Mutating a minibinder against a LuxR family response regulator

The target was a LuxR family DNA-binding response regulator from Ewingella americana. Its site was a largely hydrophobic helical surface, bordered by a loop carrying an aspartate and a histidine.

Target sequence: MARNKVLIVDDHPLIHFAVTQLLQPKGFTIVGQAETGIEGIQLAEILQPDIVVLDIGIPKLNGLSVIKHLKAIHRPPQIVIFTAEVSDYYATLCISLGATGYVRKSSGLDTLVQAICAAQRGEYYFPTLTQRHAEPVFTHKPFQLLSAAELAVLDLLLAGKRNIEISRLLNRSQKTISTHKMNIFHKLNIRSMADLASISSLGF

Starting minibinder: SRPRLRVRIRIRIAANILEFLIRFFGRERGSGDSRTIRELRRVARRIRAIPRDNPGRSPRVQRALFRREFRLFQRLFRRLRQ

The predicted pose of the binder on its target:
Amino acid sequence: MARNKVLIVDDHPLIHFAVTQLLQPKGFTIVGQAETGIEGIQLAEILQPDIVVLDIGIPKLNGLSVIKHLKAIHRPPQIVIFTAEVSDYYATLCISLGATGYVRKSSGLDTLVQAICAAQRGEYYFPTLTQRHAEPVFTHKPFQLLSAAELAVLDLLLAGKRNIEISRLLNRSQKTISTHKMNIFHKLNIRSMADLASISSLGF
Amino acid sequence: SRPRLRVRIRIRIAANILEFLIRFFGRERGSGDSRTIRELRRVARRIRAIPRDNPGRSPRVQRALFRREFRLFQRLFRRLRQ
């Protein structure tokens, strides 16, 4: 009962409708809906939800920034991603940024309800990294997470900074920055700066 | 082209979700709601077909068609939930 307030951050009108139908019988309260990441952060600060259901599938990567902001508020909610994005690197990225669960919309609302229930208990719910199937697990995360150093480098890469600028900003050698970039590419399963630019053009 | 792709994907996801709601809550009903369930299924099928049946229409038009059908779905779904 103590962790039953849910905020929905999704601009698709039926998500609020569908989630409300499924969660109300289970004792959850849908405290609000936001259609943008900025509205979602504002409502989270005001409404103090226990759980945020967040779609990162809009063209901008505002959803990823939303995760970071939500983790920084006074009483951070559990964050369950519910998204149309199918790429494994999004799951790794969201969980590295602090999400508790990651559910594809293709996996269905039953899976989302299970993830929300797990989040209520403070448990992780994310897909096993398999290429053919993303079956969620409730326990510890099996993903190779981006480190804090790698996340800092990734943020600056997505802001368009070059290695020498990143080296200066983080007070690390360019060789160290290159190593972090290679690790980021490996963990996100991307091959080049061109792939990273594609992520950036999706709304980073 | 990106706006048209986004709308098509969103409509397909919406249709999948609505079909799930029909199945999930339809199992809790007896045979007396069969007409309402058939009507809900027809609305979901029309939603799924919006991009196919309106290929030259803009994303704004396709969203408007979706909103019209979704309002009908909500009215019918309230009958199922009563």

The 82-residue binder laid helices 1 and 3 across target Leu14, Phe17 and Leu22, and reached the loop at target Asp11 and His12. The structures were modeled, so every effect on binding is a prediction rather than a measurement. Each mutant was made from the running best and compared with it.

1. I13F/F24E increased predicted affinity. On binder helix 1, Ile13 had rested against target Lys105 alone, whereas the phenylalanine also reached target Ile15 and Phe82. Binder Phe24 had covered target Leu22, which the glutamate only grazed. The added hydrophobic packing plausibly outweighed that loss, though neither mutation was tested alone. This mutant became the running best.

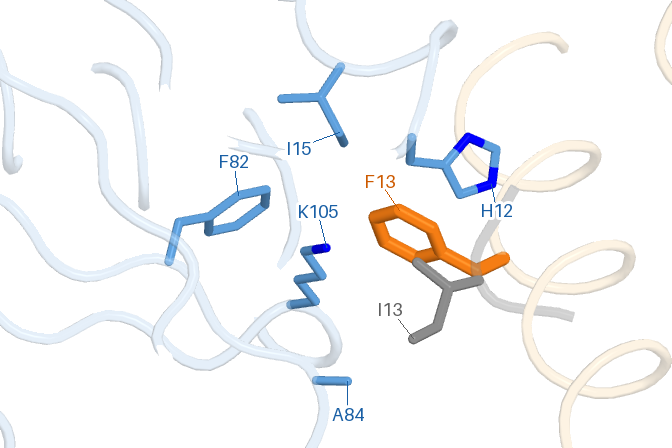
Binder I13F, with the old side chain gray, the new one orange, and target residues including Ile15, Phe82 and Lys105 blue. Only one of the repeated predictions is pictured each time, with dashes for its possible hydrogen bonds; the description keeps to bonds found in a majority of the models.

2. L21E/F77L was predicted to be very harmful. Binder Leu21 had sat among target Phe17, Ala18 and Leu22, while Phe77 on binder helix 3 met target Phe17 and Gln21. The mutant could not be placed reliably, leaving its contacts unknown. Burying a charge was probably costly, and removing the ring may have added to that.

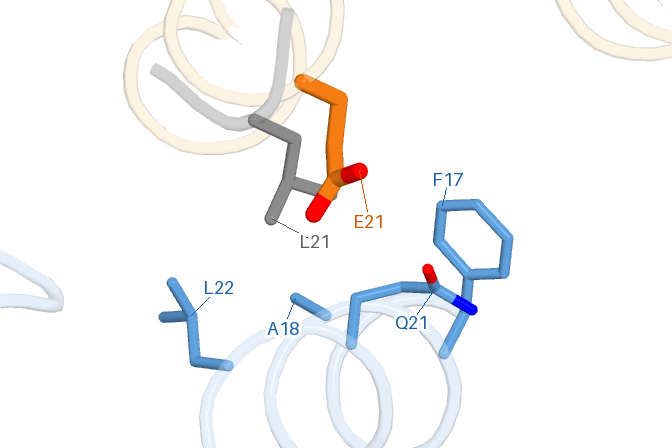
Binder L21E beside target Phe17, Ala18, Gln21 and Leu22.

3. With L18F/R81L, predicted affinity decreased. At binder position 18, the ring found only the leucine's old partner, target Leu14. Near the end of binder helix 3, Arg81 had brushed target Gln21 and Pro25, and leucine brushed only Gln21. Neither hydrophobic replacement gained a partner, but the contacts did not clearly explain the decline.

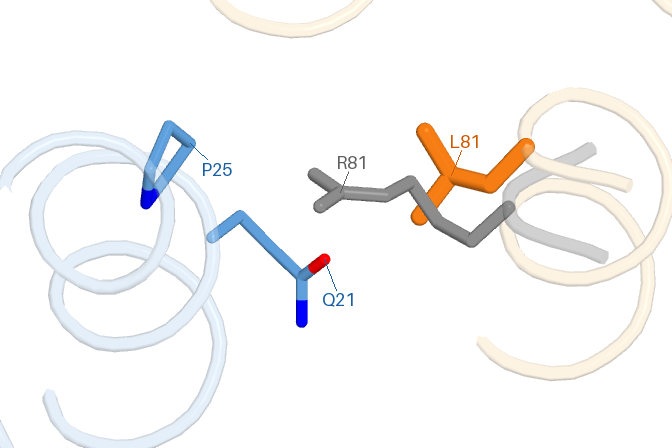
Binder R81L near target Gln21 and Pro25.

4. F25T/F73L was predicted to bind far worse. Binder Phe25 had lain against target Gln21 and Leu22, but threonine made no lasting contact. Binder Leu73 still met target Phe17. Despite a few new contacts around target Gln21 and Leu22, binder Arg10 lost its salt bridge to target Asp11, and binder Ile17 left target Leu109. Shrinking both aromatics apparently changed how the binder sat.

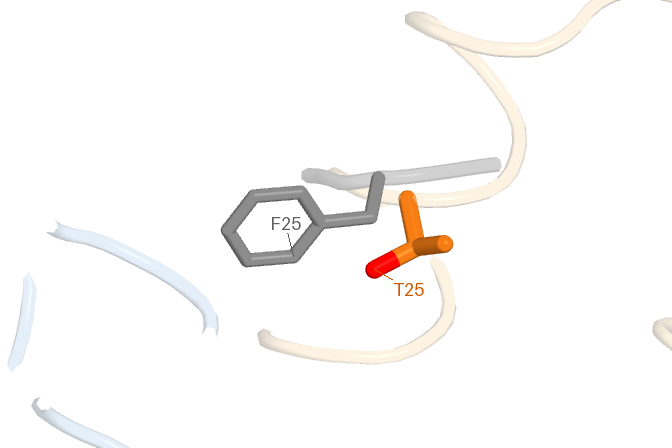
Binder F25T, with the old binder superimposed on the new pose.

5. L21V/T36L was much less likely to bind, by the model. Valine at binder position 21 kept target Ala18 but lost Phe17 and Leu22. Binder Leu18 picked up target Phe17, while binder Phe25 slipped off target Leu22. Position 36, on binder helix 2, stayed outside the interface, making valine's shorter reach the likelier cause.

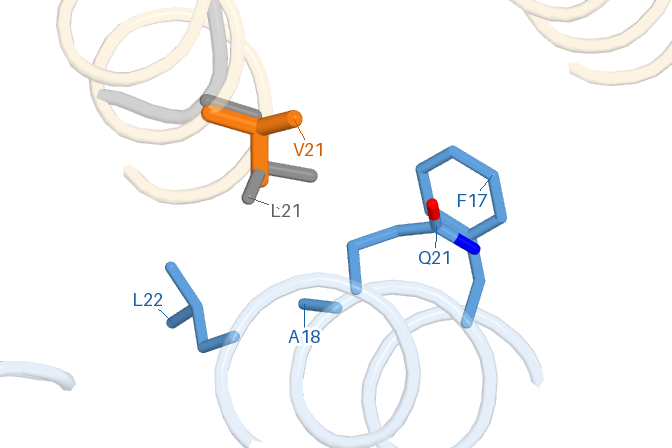
Binder L21V with target Phe17, Ala18, Gln21 and Leu22.

6. F73W/F77M sharply decreased predicted affinity. Both phenylalanines on binder helix 3 had pressed against target Phe17, with Phe77 also meeting target Gln21. No dependable complex emerged for the mutant. A bulkier indole beside a flexible methionine may have spoiled the fit of this aromatic cluster.

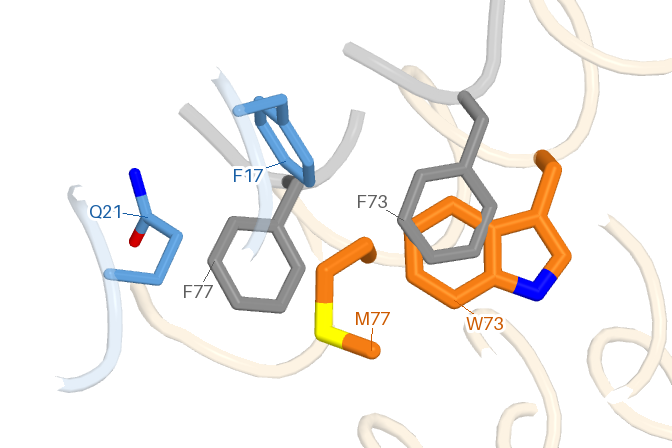
Binder F73W/F77M around target Phe17 and Gln21.

7. L21A/F73A was predicted to be severely harmful. Binder Leu21 and Phe73 had converged on target Phe17 from separate helices. Two methyl groups would presumably leave much of that ring uncovered, although the mutant's placement was too uncertain to show it.

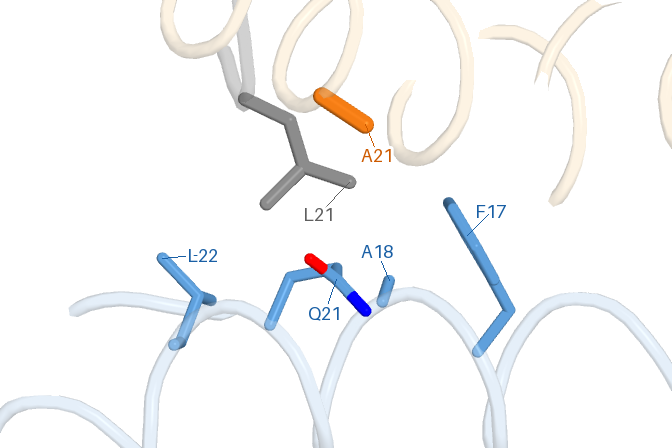
Binder L21A facing target Phe17, Ala18, Gln21 and Leu22.

8. I17A/R81K was predicted to bind better. Alanine at binder position 17 retained both of isoleucine's partners, target Leu14 and Leu109. Binder Lys81 hydrogen-bonded to target Gln21, which arginine had only skimmed, although binder Phe25 lost target Leu22. The gain could have come from the new bond, from a compact, helix-favoring alanine, or from both. The two mutations joined I13F/F24E in the running best.

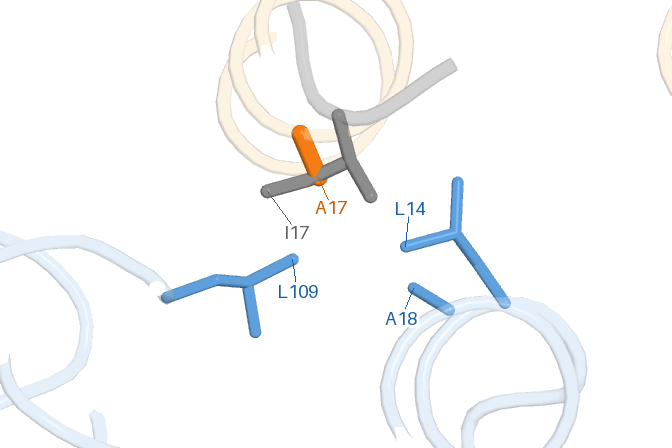
Binder I17A among target Leu14, Ala18 and Leu109.

9. Predicted affinity fell with A14Y/R45D. Binder Ala14 had lightly touched target His12 and Leu14, and tyrosine packed against both. However, binder Arg10 lost its salt bridge to target Asp11 and traded its backbone hydrogen bond to target His12 for another bond to that residue. Binder Ala17 also left target Leu14. Since position 45 on binder helix 2 had no stable target partner, crowding by tyrosine seemed the better explanation.

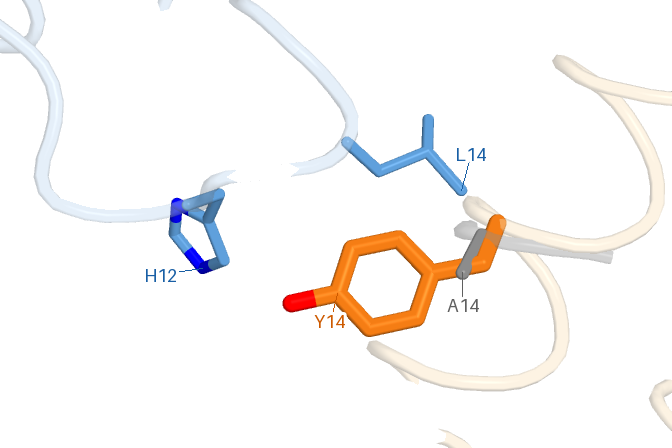
Binder A14Y beside target His12 and Leu14.

10. A14Y/L21V made binding far less likely, by the model. Binder Tyr14 packed against target His12 and Leu14 and hydrogen-bonded to the histidine, but binder Arg10 lost its hold on both target Asp11 and His12. Binder Val21 fell short of target Phe17, which binder Leu18 now met. The pair appeared to disturb the polar edge and hydrophobic center together.

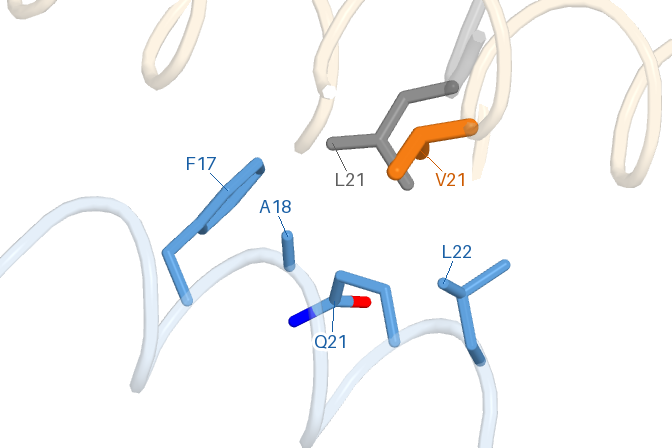
Binder L21V near target Phe17, Ala18, Gln21 and Leu22.

11. For L21V/P51A, the decrease in predicted affinity was large. Binder Val21 held target Ala18 and Leu22 but again missed Phe17. Binder Arg10 lost its backbone bond to target His12, and binder Ala17 lost target Leu14. Position 51 on binder helix 2 made no persistent contact with the target, so suspicion fell mainly on the valine.

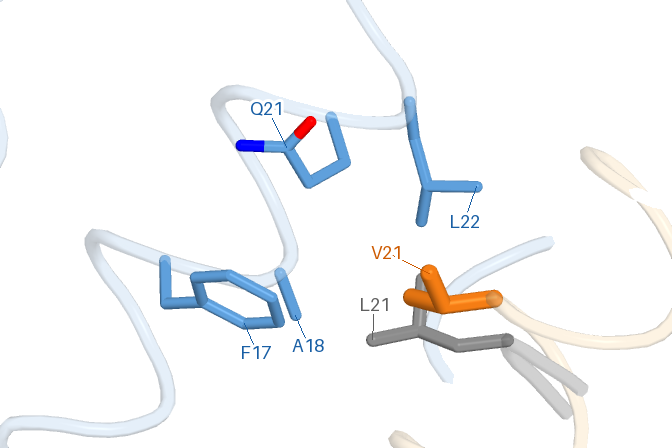
Binder L21V alongside target Phe17, Ala18, Gln21 and Leu22.

12. I9R/A17I was predicted to bind worse. Restoring binder Ile17 gave the same partners as alanine, target Leu14 and Leu109, while binder position 9 stayed off the interface. Contacts alone did not explain the result. It fitted a preference for alanine, as did mutant 8, but replacing a hydrophobic residue with arginine could also have unsettled binder helix 1.

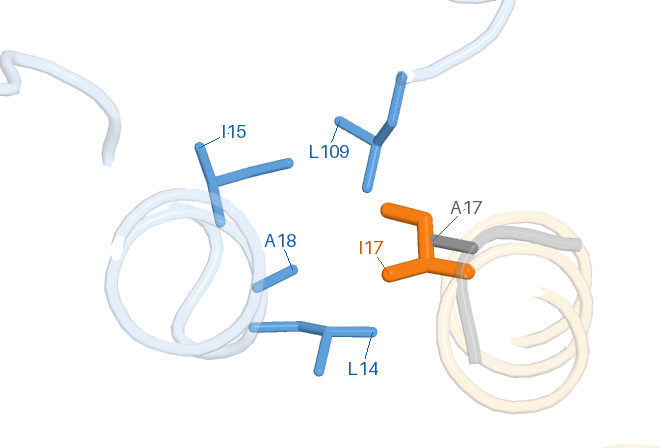
Binder A17I with target Leu14, Ile15, Ala18 and Leu109.

13. A14Y/P55A was predicted to be harmful. Binder Tyr14 again engaged target His12 and Leu14. Binder Arg10 picked up target Phe204 but gave up its salt bridge and backbone hydrogen bond to the target loop. Position 55, in a binder loop, had no lasting target contact. Every Tyr14 mutant lost those same bonds, suggesting that the ring competed with the arginine for room.

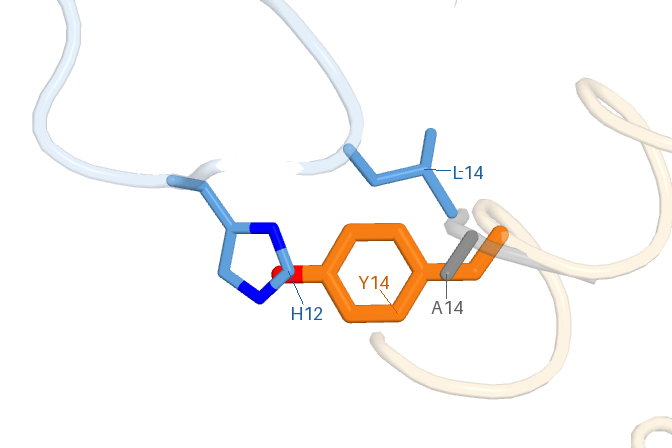
Binder A14Y next to target His12 and Leu14.

14. L21V/G32V decreased predicted affinity, though less steeply than the other Val21 mutants. Binder Val21 touched target Ala18, Gln21 and Leu22, while binder Phe25 lost target Gln21 and binder Phe13 gained target Leu109. Position 32 on binder helix 2 remained outside the interface. In every Val21 mutant, target Phe17 lost its contact with binder position 21 and gained binder Leu18, apparently a poor exchange.

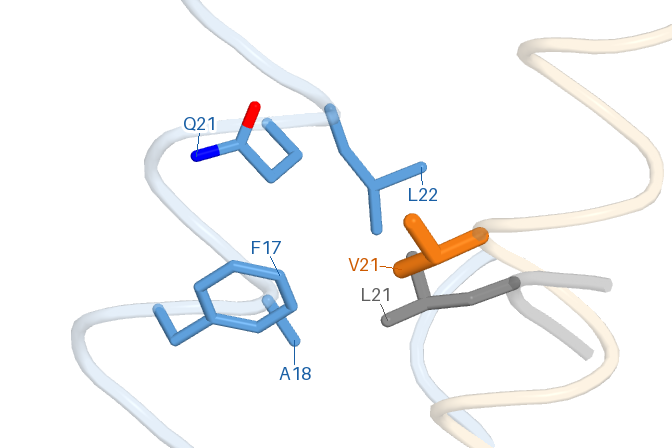
Binder L21V shown with target Phe17, Ala18, Gln21 and Leu22.

15. R10L/K81Y was predicted to bind much worse. Binder Leu10 lay against target His12 and Phe204, without arginine's salt bridge to target Asp11 or its backbone bond to His12. Binder Tyr81 preserved a hydrogen bond to target Gln21. Packing between binder helix 1 and target Leu14 and Ala18 also thinned. Losing the loop interactions was the likelier cause, though the tyrosine could have contributed.

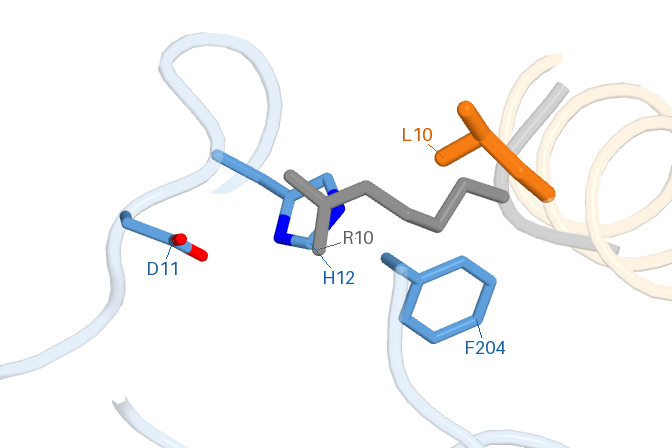
Binder R10L near target Asp11, His12 and Phe204.

16. With L21W/F70Y, predicted affinity dropped steeply. Binder Leu21 had fitted against target Phe17, Ala18 and Leu22, and binder Phe70 against target Pro13, Leu14 and Phe17. The model found no trustworthy arrangement for the mutant. Tryptophan may have overfilled its space, or tyrosine may have brought an unpaired hydroxyl into nonpolar surroundings.

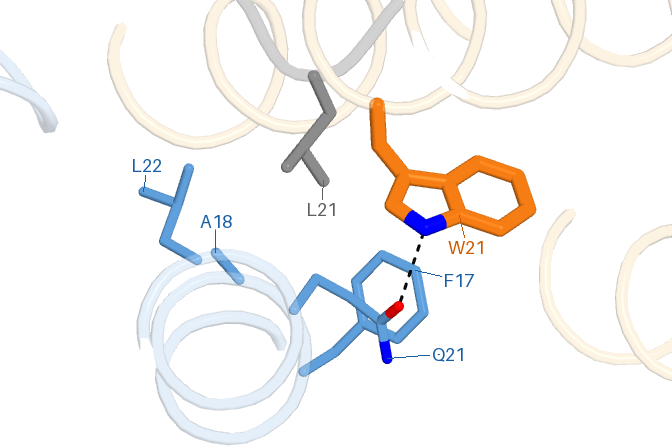
Binder L21W beside target Phe17, Ala18, Gln21 and Leu22.

The best design overall was mutant 8, carrying I13F/I17A/F24E/R81K. It was predicted to bind far better than the starting binder, and its interface was modeled with confidence.

Final sequence: SRPRLRVRIRIRFAANALEFLIREFGRERGSGDSRTIRELRRVARRIRAIPRDNPGRSPRVQRALFRREFRLFQRLFRRLKQ

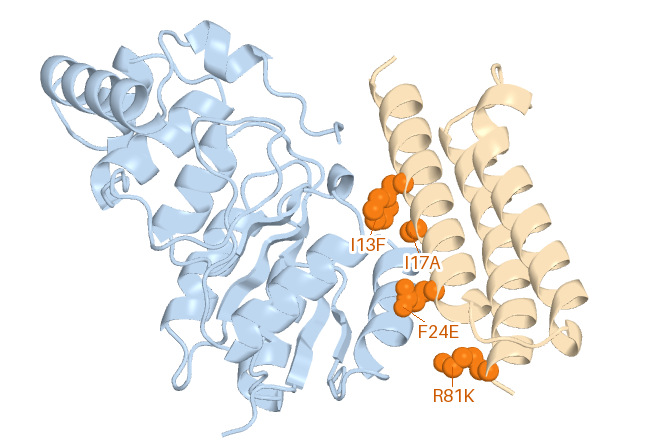
The final complex, with the target pale blue, the binder pale orange and side chains differing from the start as orange spheres.

The predictions favored a closely fitted hydrophobic center around target Phe17, with leucine at binder position 21 and phenylalanines at 70, 73 and 77. Binder Leu18, Phe20, Phe25 and Phe66 extended that surface. At the edges, they favored binder Arg10 against target Asp11 and His12, an aromatic at binder position 13 reaching target Ile15 and Phe82, and binder Lys81 bonding to target Gln21. Small side chains appeared to suit binder positions 14 and 17, and glutamate was tolerated at 24. Because mutations came in pairs, these individual preferences remained inferences. By the model, the changes to avoid in the binder were shortening, charging or enlarging Leu21, replacing the phenylalanines around target Phe17 and Gln21, and removing Arg10 or crowding it with tyrosine at position 14.